Researcher: A tryptophan in a loop near the target's C-terminus stands out at this site. The target is a 3-methyladenine DNA glycosylase from Streptosporangiaceae, possibly a single domain of it, and the binder is an 80-residue minibinder.

Target: MAQPLKEMINAASVGVLADGVAAAWAPFPRDRFVSEAAAGLEGLELKDRVRHAARALDAALALPFPRAAEVLRDAAARTRLDMWSGWPATEYVGLRGLGHLDEAMATLAALTPYATGEFAVRPYLDRHRDDALKIMYGWAESDDEHVRRLASEGSRPRLPWGRGCAG

Starting binder: SLEEAIKELRVDPGSFSFDVVKDLAQAVVAEKDPDLRELLRRAFSYYFQYVFIRAEDGDPDAKKILKEIEKFFEEFFDKL

Computed backbone of the complex, before any changes:
């Protein structure tokens, strides 16, 4: 039976991320993380499920962001992420990385082949606009088509619909 | 070719109507080429994310497409 798209955030997809993180960092409480991330999802829509999983990841890592970012980049090399398993990681970067622009952006570039960084770059463009754009301009020279796409799509102004003009 | 279309979908998802994406997916399944299926799965993931982000930003066309994607996924995803 087919399932709603929001149910693709579940114990199995979170488990793929958890396996990568545990392989990258042995103290990671894998089972606790999966249990917490997959609990309490009834009533949450897709984006809120992703944010819930990202908060569970933050609590389970319990690391300063630069260290967590290193773990996440390493985890991406150790497991077969897709957008469902990778999206909580990009959301985590958006939640915790604002004080660490270079580490955060490097981590989004590492994750964007699997789950787009387009949502997660927005707080950086809001807070660190010129510095974030400079980094993203450098991404336009990347050999990775997904990194190049993040540079162009992530930096575009959001289009106003229904309201007429957002900015 | 199918391969060229899949690659373009990944690069410029906004230029594709969902009707074209559905036709592409059906052709890939009929081809029974696992490399083409994997290429499509990744490109479709980007198309979905493109649509989802814009629907969340309030684009009414993207919201309509998102509903069509959900319906299509229930019928077709396991075939990919």
């Amino acid at each position: 039976m087919a399932q709603p798209l929001k149910e693709m955030i579940n114990a199995a997809s979170v488990g793929v991320l958890a396996d990568g993180v545990a392989a990258a960092w042995a103290p990671f409480p894998r089972d606790r993380f999966v249990s917490e991330a997959a609990a309490g999802l009834e009533g949450l829509e897709l984006k809120d499920r992703v944010r819930h999983a990202a908060r569970a990841l933050d609590a389970a890592l319990a690391l300063p962001f630069p260290r967590a970012a290193e773990v996440l980049r390493d985890a991406a090399a150790r497991t077969r992420l897709d957008m469902w398993s990778g999206w909580p990681a990009t959301e985590y970067v958006g939640l915790r990385g604002l004080g660490h622009l270079d580490e955060a952006m490097a981590t989004l570039a590492a994750l964007t082949p699997y789950a787009t960084g387009e949502f997660a770059v927005r707080p950086y463009l809001d807070r660190h606009r010129d510095d974030a754009l400079k980094i993203m301009y450098g991404w336009a020279e990347s050999d990775d088509e997904h990194v190049r796409r993040l540079a162009s799509e992530g930096s575009r102004p959001r289009l106003p619909w229904g309201r007429g003009c957002a900015g | 070719s199918l391969e060229e279309a899949i690659k373009e979908l990944r690069v410029d998802p906004g230029s594709f109507s969902f009707d074209v994406v559905k036709d592409l997916a059906q052709a890939v399944v009929a081809e029974k080429d696992p490399d083409l299926r994997e290429l499509l799965r990744r490109a479709f993931s980007y198309y979905f994310q493109y649509v989802f982000i814009r629907a969340e930003d309030g684009d009414p066309d993207a919201k309509k497409i998102l509903k069509e994607i959900e319906k299509f996924f229930e019928e077709f995803f396991d075939k990919l």

Modeller: Every structure and binding outcome here is a computational prediction, not a measurement. That tryptophan, W161, meets the binder's D59 and P60. Binder helix 3 supplies most of the interface, flanked by helices 1 and 4.

Researcher: With the starting binder as the baseline, what do F52L and R54L do?

Modeller: Computed binding drops sharply. In baseline helix 3, F52 nestles among target L46, K47, W87 and F119, while R54 forms salt bridges with target E118 and E153. Leucines would offer less surface at 52 and no charge at 54. Either could matter, but this design cannot be placed reliably on the target.

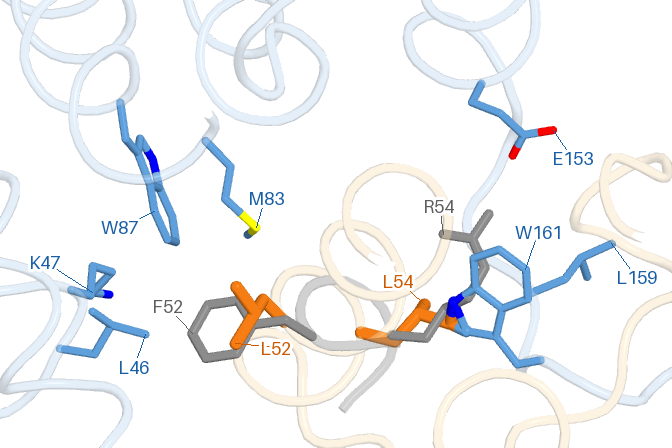
F52L and R54L near target K47, W87 and E153, with old side chains gray, new ones orange and target residues blue. The close-ups each come from a single predicted structure, whose polar contacts are dashed; some don't hold up in repeat predictions, and the text doesn't count them.

Researcher: And F48L with Q49N, on the same helix?

Modeller: That design is expected to be a much weaker binder. F48 lies against target L5, M83 and W84, and Q49 hydrogen-bonds to the backbone of target T116. The smaller replacements may fall short of those partners, though no dependable pose shows it.

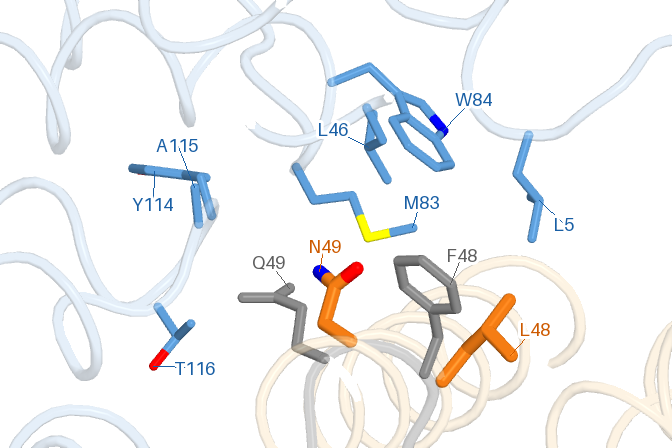
F48L and Q49N, overlaid on the earlier pose, near target L5, M83, W84 and T116.

Researcher: What about R10G and D59T?

Modeller: They underperform badly in silico. R10, in helix 1, pairs with target E145 and hydrogen-bonds to H146, while loop residue D59 rests on target W161. Glycine removes a side chain and may loosen the helix, but the new placement is uncertain and the substitutions' effects cannot be separated.

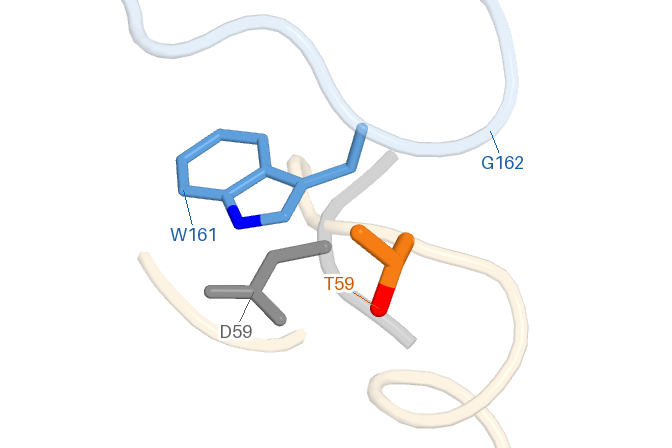
D59T, overlaid on the earlier pose, beside target W161 and G162.

Researcher: How does S45A fare?

Modeller: Computed binding rises greatly, making this the new baseline. In helix 3, serine touches target M83, whereas alanine touches both M83 and W84. A small, nonpolar, helix-favoring residue probably suits that greasy patch better than a hydroxyl does. Binder R42 also gains contacts with target L81 and D82, and binder Y46 a hydrogen bond to target R149.

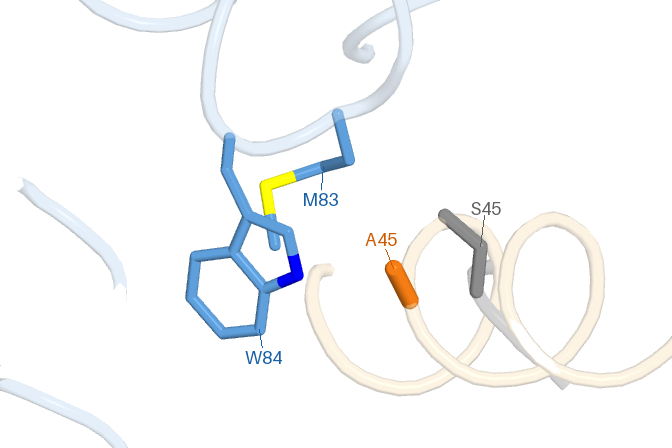
S45A beside target M83 and W84.

Researcher: Keeping A45, what happens with G58F and F77L?

Modeller: The design is expected to bind far more weakly. Loop residue G58 only grazes target W161, and F77, in helix 4, covers target P4, E7 and M8. The loop may need glycine's flexibility, or leucine may cover too little. Without a trustworthy pose, both remain guesses.

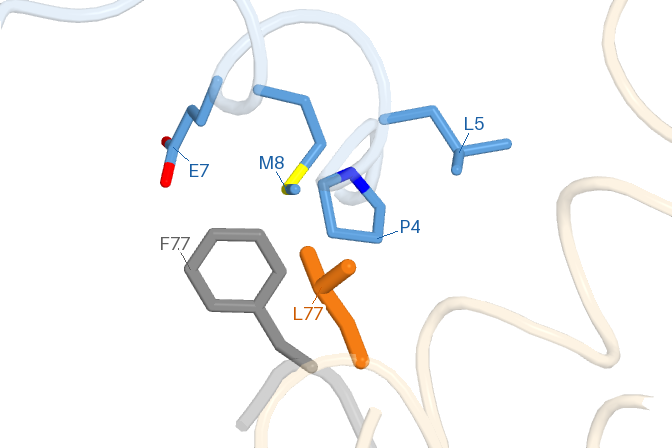
F77L, overlaid on the earlier pose, near target P4, L5, E7 and M8.

Researcher: And R54P?

Modeller: It underperforms the baseline in silico. The salt bridges to target E118 and E153 disappear, and proline finds no lasting partner. Although arginine sits near the target's positive R122 and R156, its charge seems useful on balance. Proline may also strain helix 3.

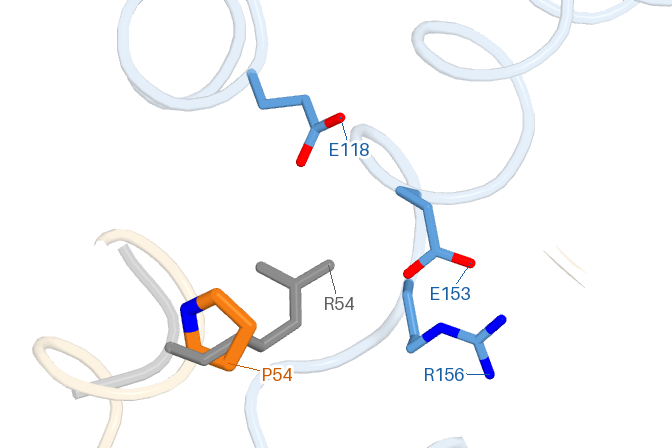
R54P near target E118, E153 and R156.

Researcher: What does F48I do?

Modeller: Computed binding falls steeply. In this baseline, phenylalanine spans target L5, L46 and W84, but isoleucine reaches only L5. Binder Y46 also trades its hydrogen bonds with target H146 and R149 for bonds to T112. The broad ring likely fills this hydrophobic hollow better than a short, branched chain.

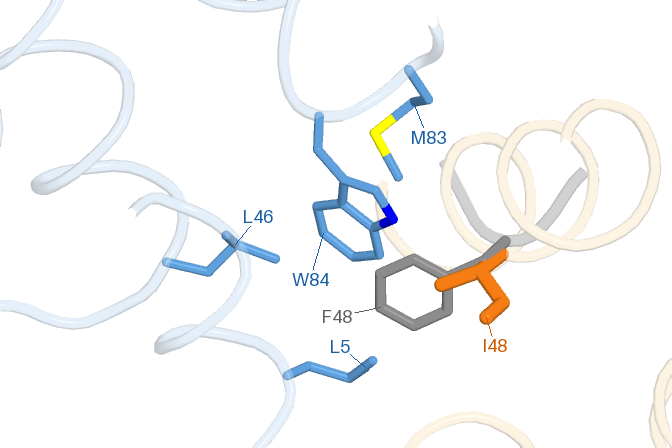
F48I among target L5, L46, M83 and W84.

Researcher: How about R42V?

Modeller: A much weaker binder is expected. From helix 3, R42 hydrogen-bonds to the backbone of target L81 and leans on D82, whereas valine merely brushes target R80. Binder A45 also loses its hold on target M83 and W84. Arginine's reach appears to secure this part of the helix, despite the like charge of R80.

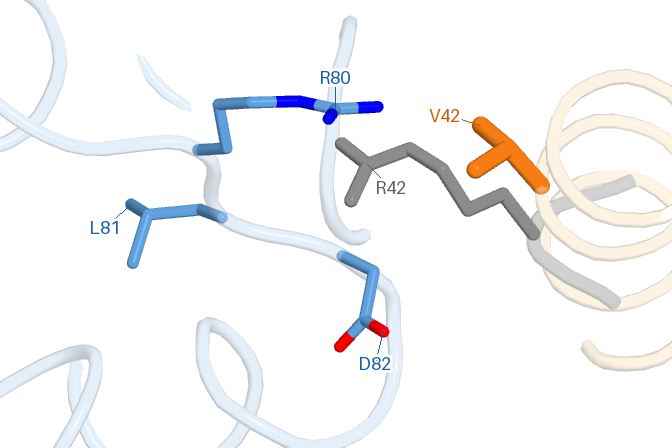
R42V beside target R80, L81 and D82.

Researcher: And P13Y?

Modeller: Computed binding is essentially unchanged, so the baseline stays. The loop proline rests on target R149, while tyrosine makes no consistent contact. The proline contact may be dispensable, or offset by a new one between binder L2 and target L133.

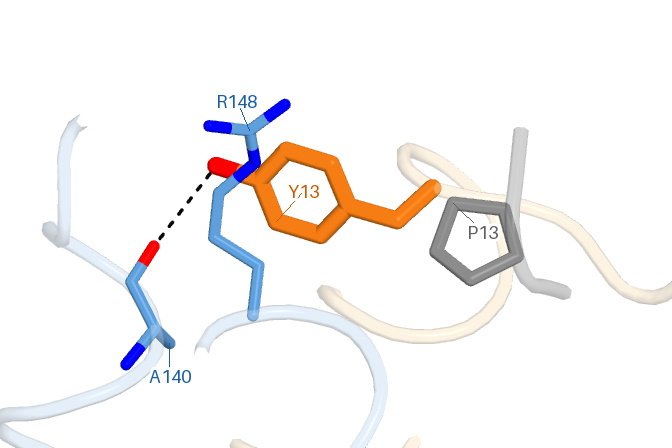
P13Y near target A140 and R148, with the old binder overlaid on the new pose.

Researcher: What about Y50A with R54Q?

Modeller: The pair underperforms by a wide margin in silico. Y50, in helix 3, hydrogen-bonds to target T116 and lies against R149 and E153, and alanine keeps none of that. Neutral glutamine gives up R54's salt bridges, and the binder shifts, losing its R42 contacts. The result fits a need for charge at 54 without isolating it.

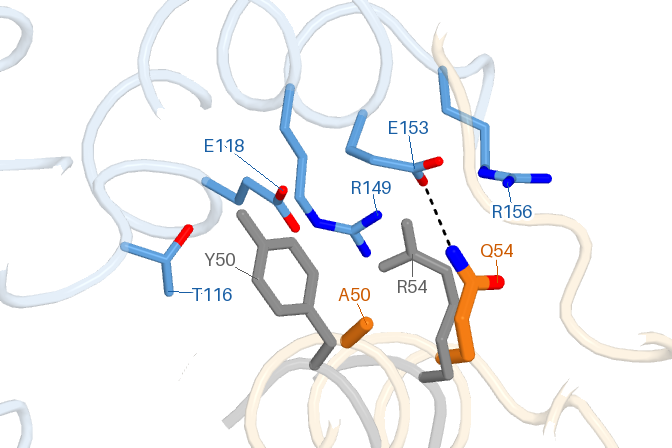
Y50A and R54Q near target T116, E118, R149 and E153.

Researcher: How does F73Y compare?

Modeller: It performs about level with the baseline in silico and is not kept. In helix 4, phenylalanine skims target P4 and L5, while tyrosine settles against L5 and M8. Elsewhere, binder R10 gains hydrogen bonds as Y46 and Y50 lose some, so the changes may cancel.

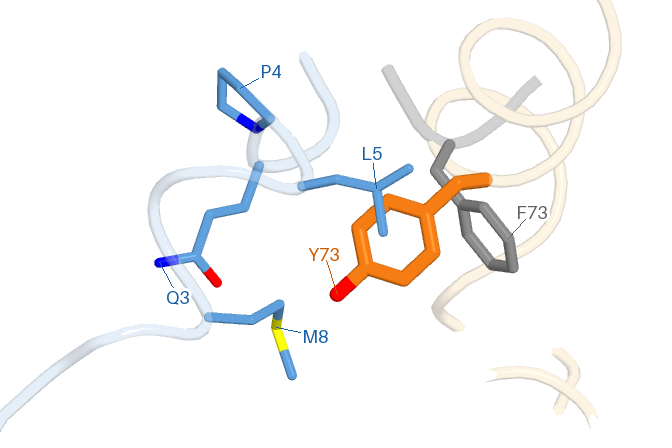
F73Y beside target Q3, P4, L5 and M8.

Researcher: And F48M with F77L?

Modeller: Computed binding goes down. Methionine keeps target L5 and W84 but misses L46, and L77 touches target Q3 instead of P4, E7 and M8. The pose also moves. Both substitutions remove aromatic rings, which plausibly loosens the packing, but their shares are unknown.

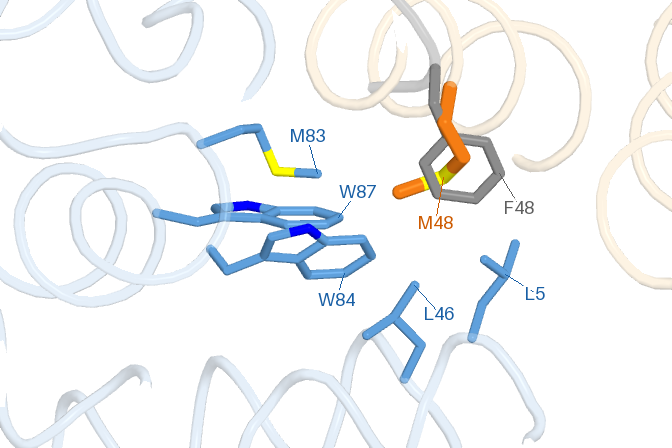
F48M among target L5, L46, M83, W84 and W87.

Researcher: What do V11K and D59N do?

Modeller: They outperform the baseline in silico, and both are carried forward. In helix 1, V11 has no regular partner, whereas K11 lies along target E145 and hydrogen-bonds through its backbone to target R149. N59 stays against target W161, as aspartate does. The binder shifts, with R10 gaining hydrogen bonds to target P113 and H146, and Y50 leaving target T116 and R149. Lysine may suit the acidic E145, but neither substitution can take the credit alone.

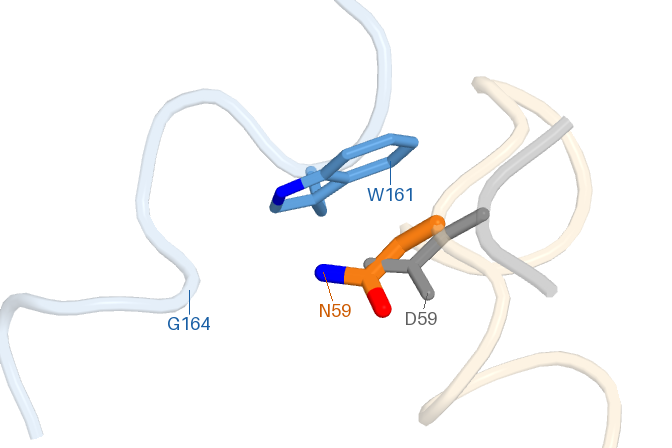
D59N beside target W161 and G164.

Researcher: From there, what about R10Y with F48I?

Modeller: That design is expected to be a weaker binder. Y10 rests on target H146 and R149 and bonds to R149 through its backbone, but lacks arginine's hydrogen bonds to P113 and H146. I48 again misses target L46, and binder K11 loses its contacts. Either substitution could be responsible, though F48I also lowers computed binding by itself.

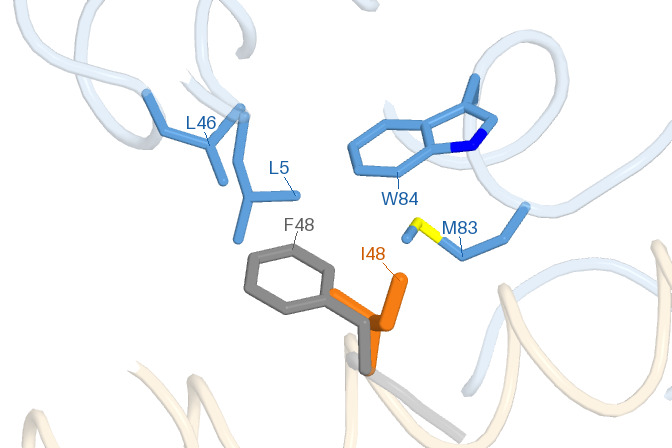
F48I near target L5, L46, M83 and W84.

Researcher: And R10H with G14P?

Modeller: Computed binding goes down markedly. Histidine hydrogen-bonds to target E145 in place of arginine's partners, P113 and H146. In the loop, G14 has no stable contact and proline scarcely reaches target E153. The pose shifts, and binder K11 and P13 lose target R149. A shorter side chain or a stiffer loop might explain it.

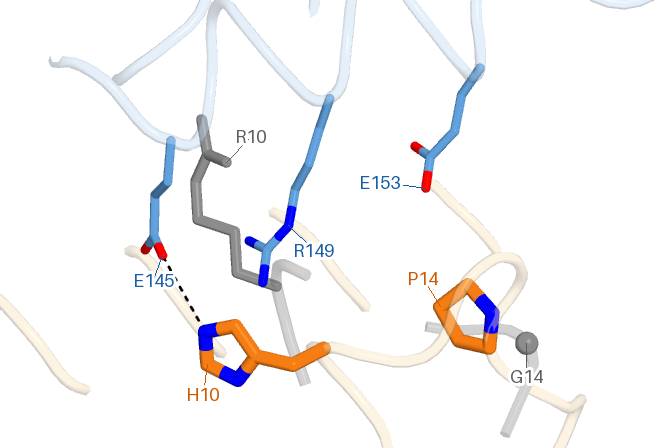
R10H and G14P near target E145, R149 and E153, with the old binder overlaid on the new pose.

Researcher: Which design comes out best overall?

Modeller: The one carrying S45A, V11K and D59N. It far outperforms the start in silico, and its interface is predicted with confidence.

Final binder: SLEEAIKELRKDPGSFSFDVVKDLAQAVVAEKDPDLRELLRRAFAYYFQYVFIRAEDGNPDAKKILKEIEKFFEEFFDKL

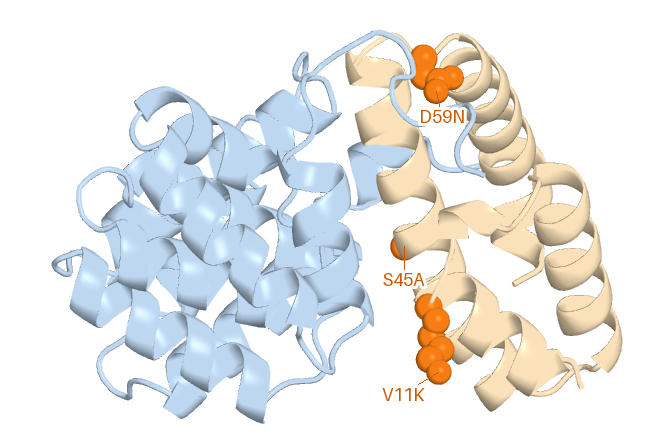
The final complex, with the target pale blue, the binder pale orange and the side chains of V11K, S45A and D59N as orange spheres.

Researcher: So what does this target want from a binder?

Modeller: The predictions favor a nonpolar center on helix 3, with small A45 against target M83 and W84, and aromatic F48 reaching target L5, L46 and W84. Around it they favor long, positive side chains: R42 for the backbone at target L81, and R54 for target E118 and E153. Single substitutions support each of these.

The evidence is less direct for aromatic F52, hydrogen-bonding Q49 and R10, and K11 with N59, which change only in pairs. Binder Y46 near target H146, and the salt bridges from binder E56 and D57 to target K47 and R122, are supported by modelled contacts alone.

The predictions disfavor a hydroxyl at 45, a non-aromatic residue at 48, valine at 42 and uncharged replacements at 54, including proline within the helix.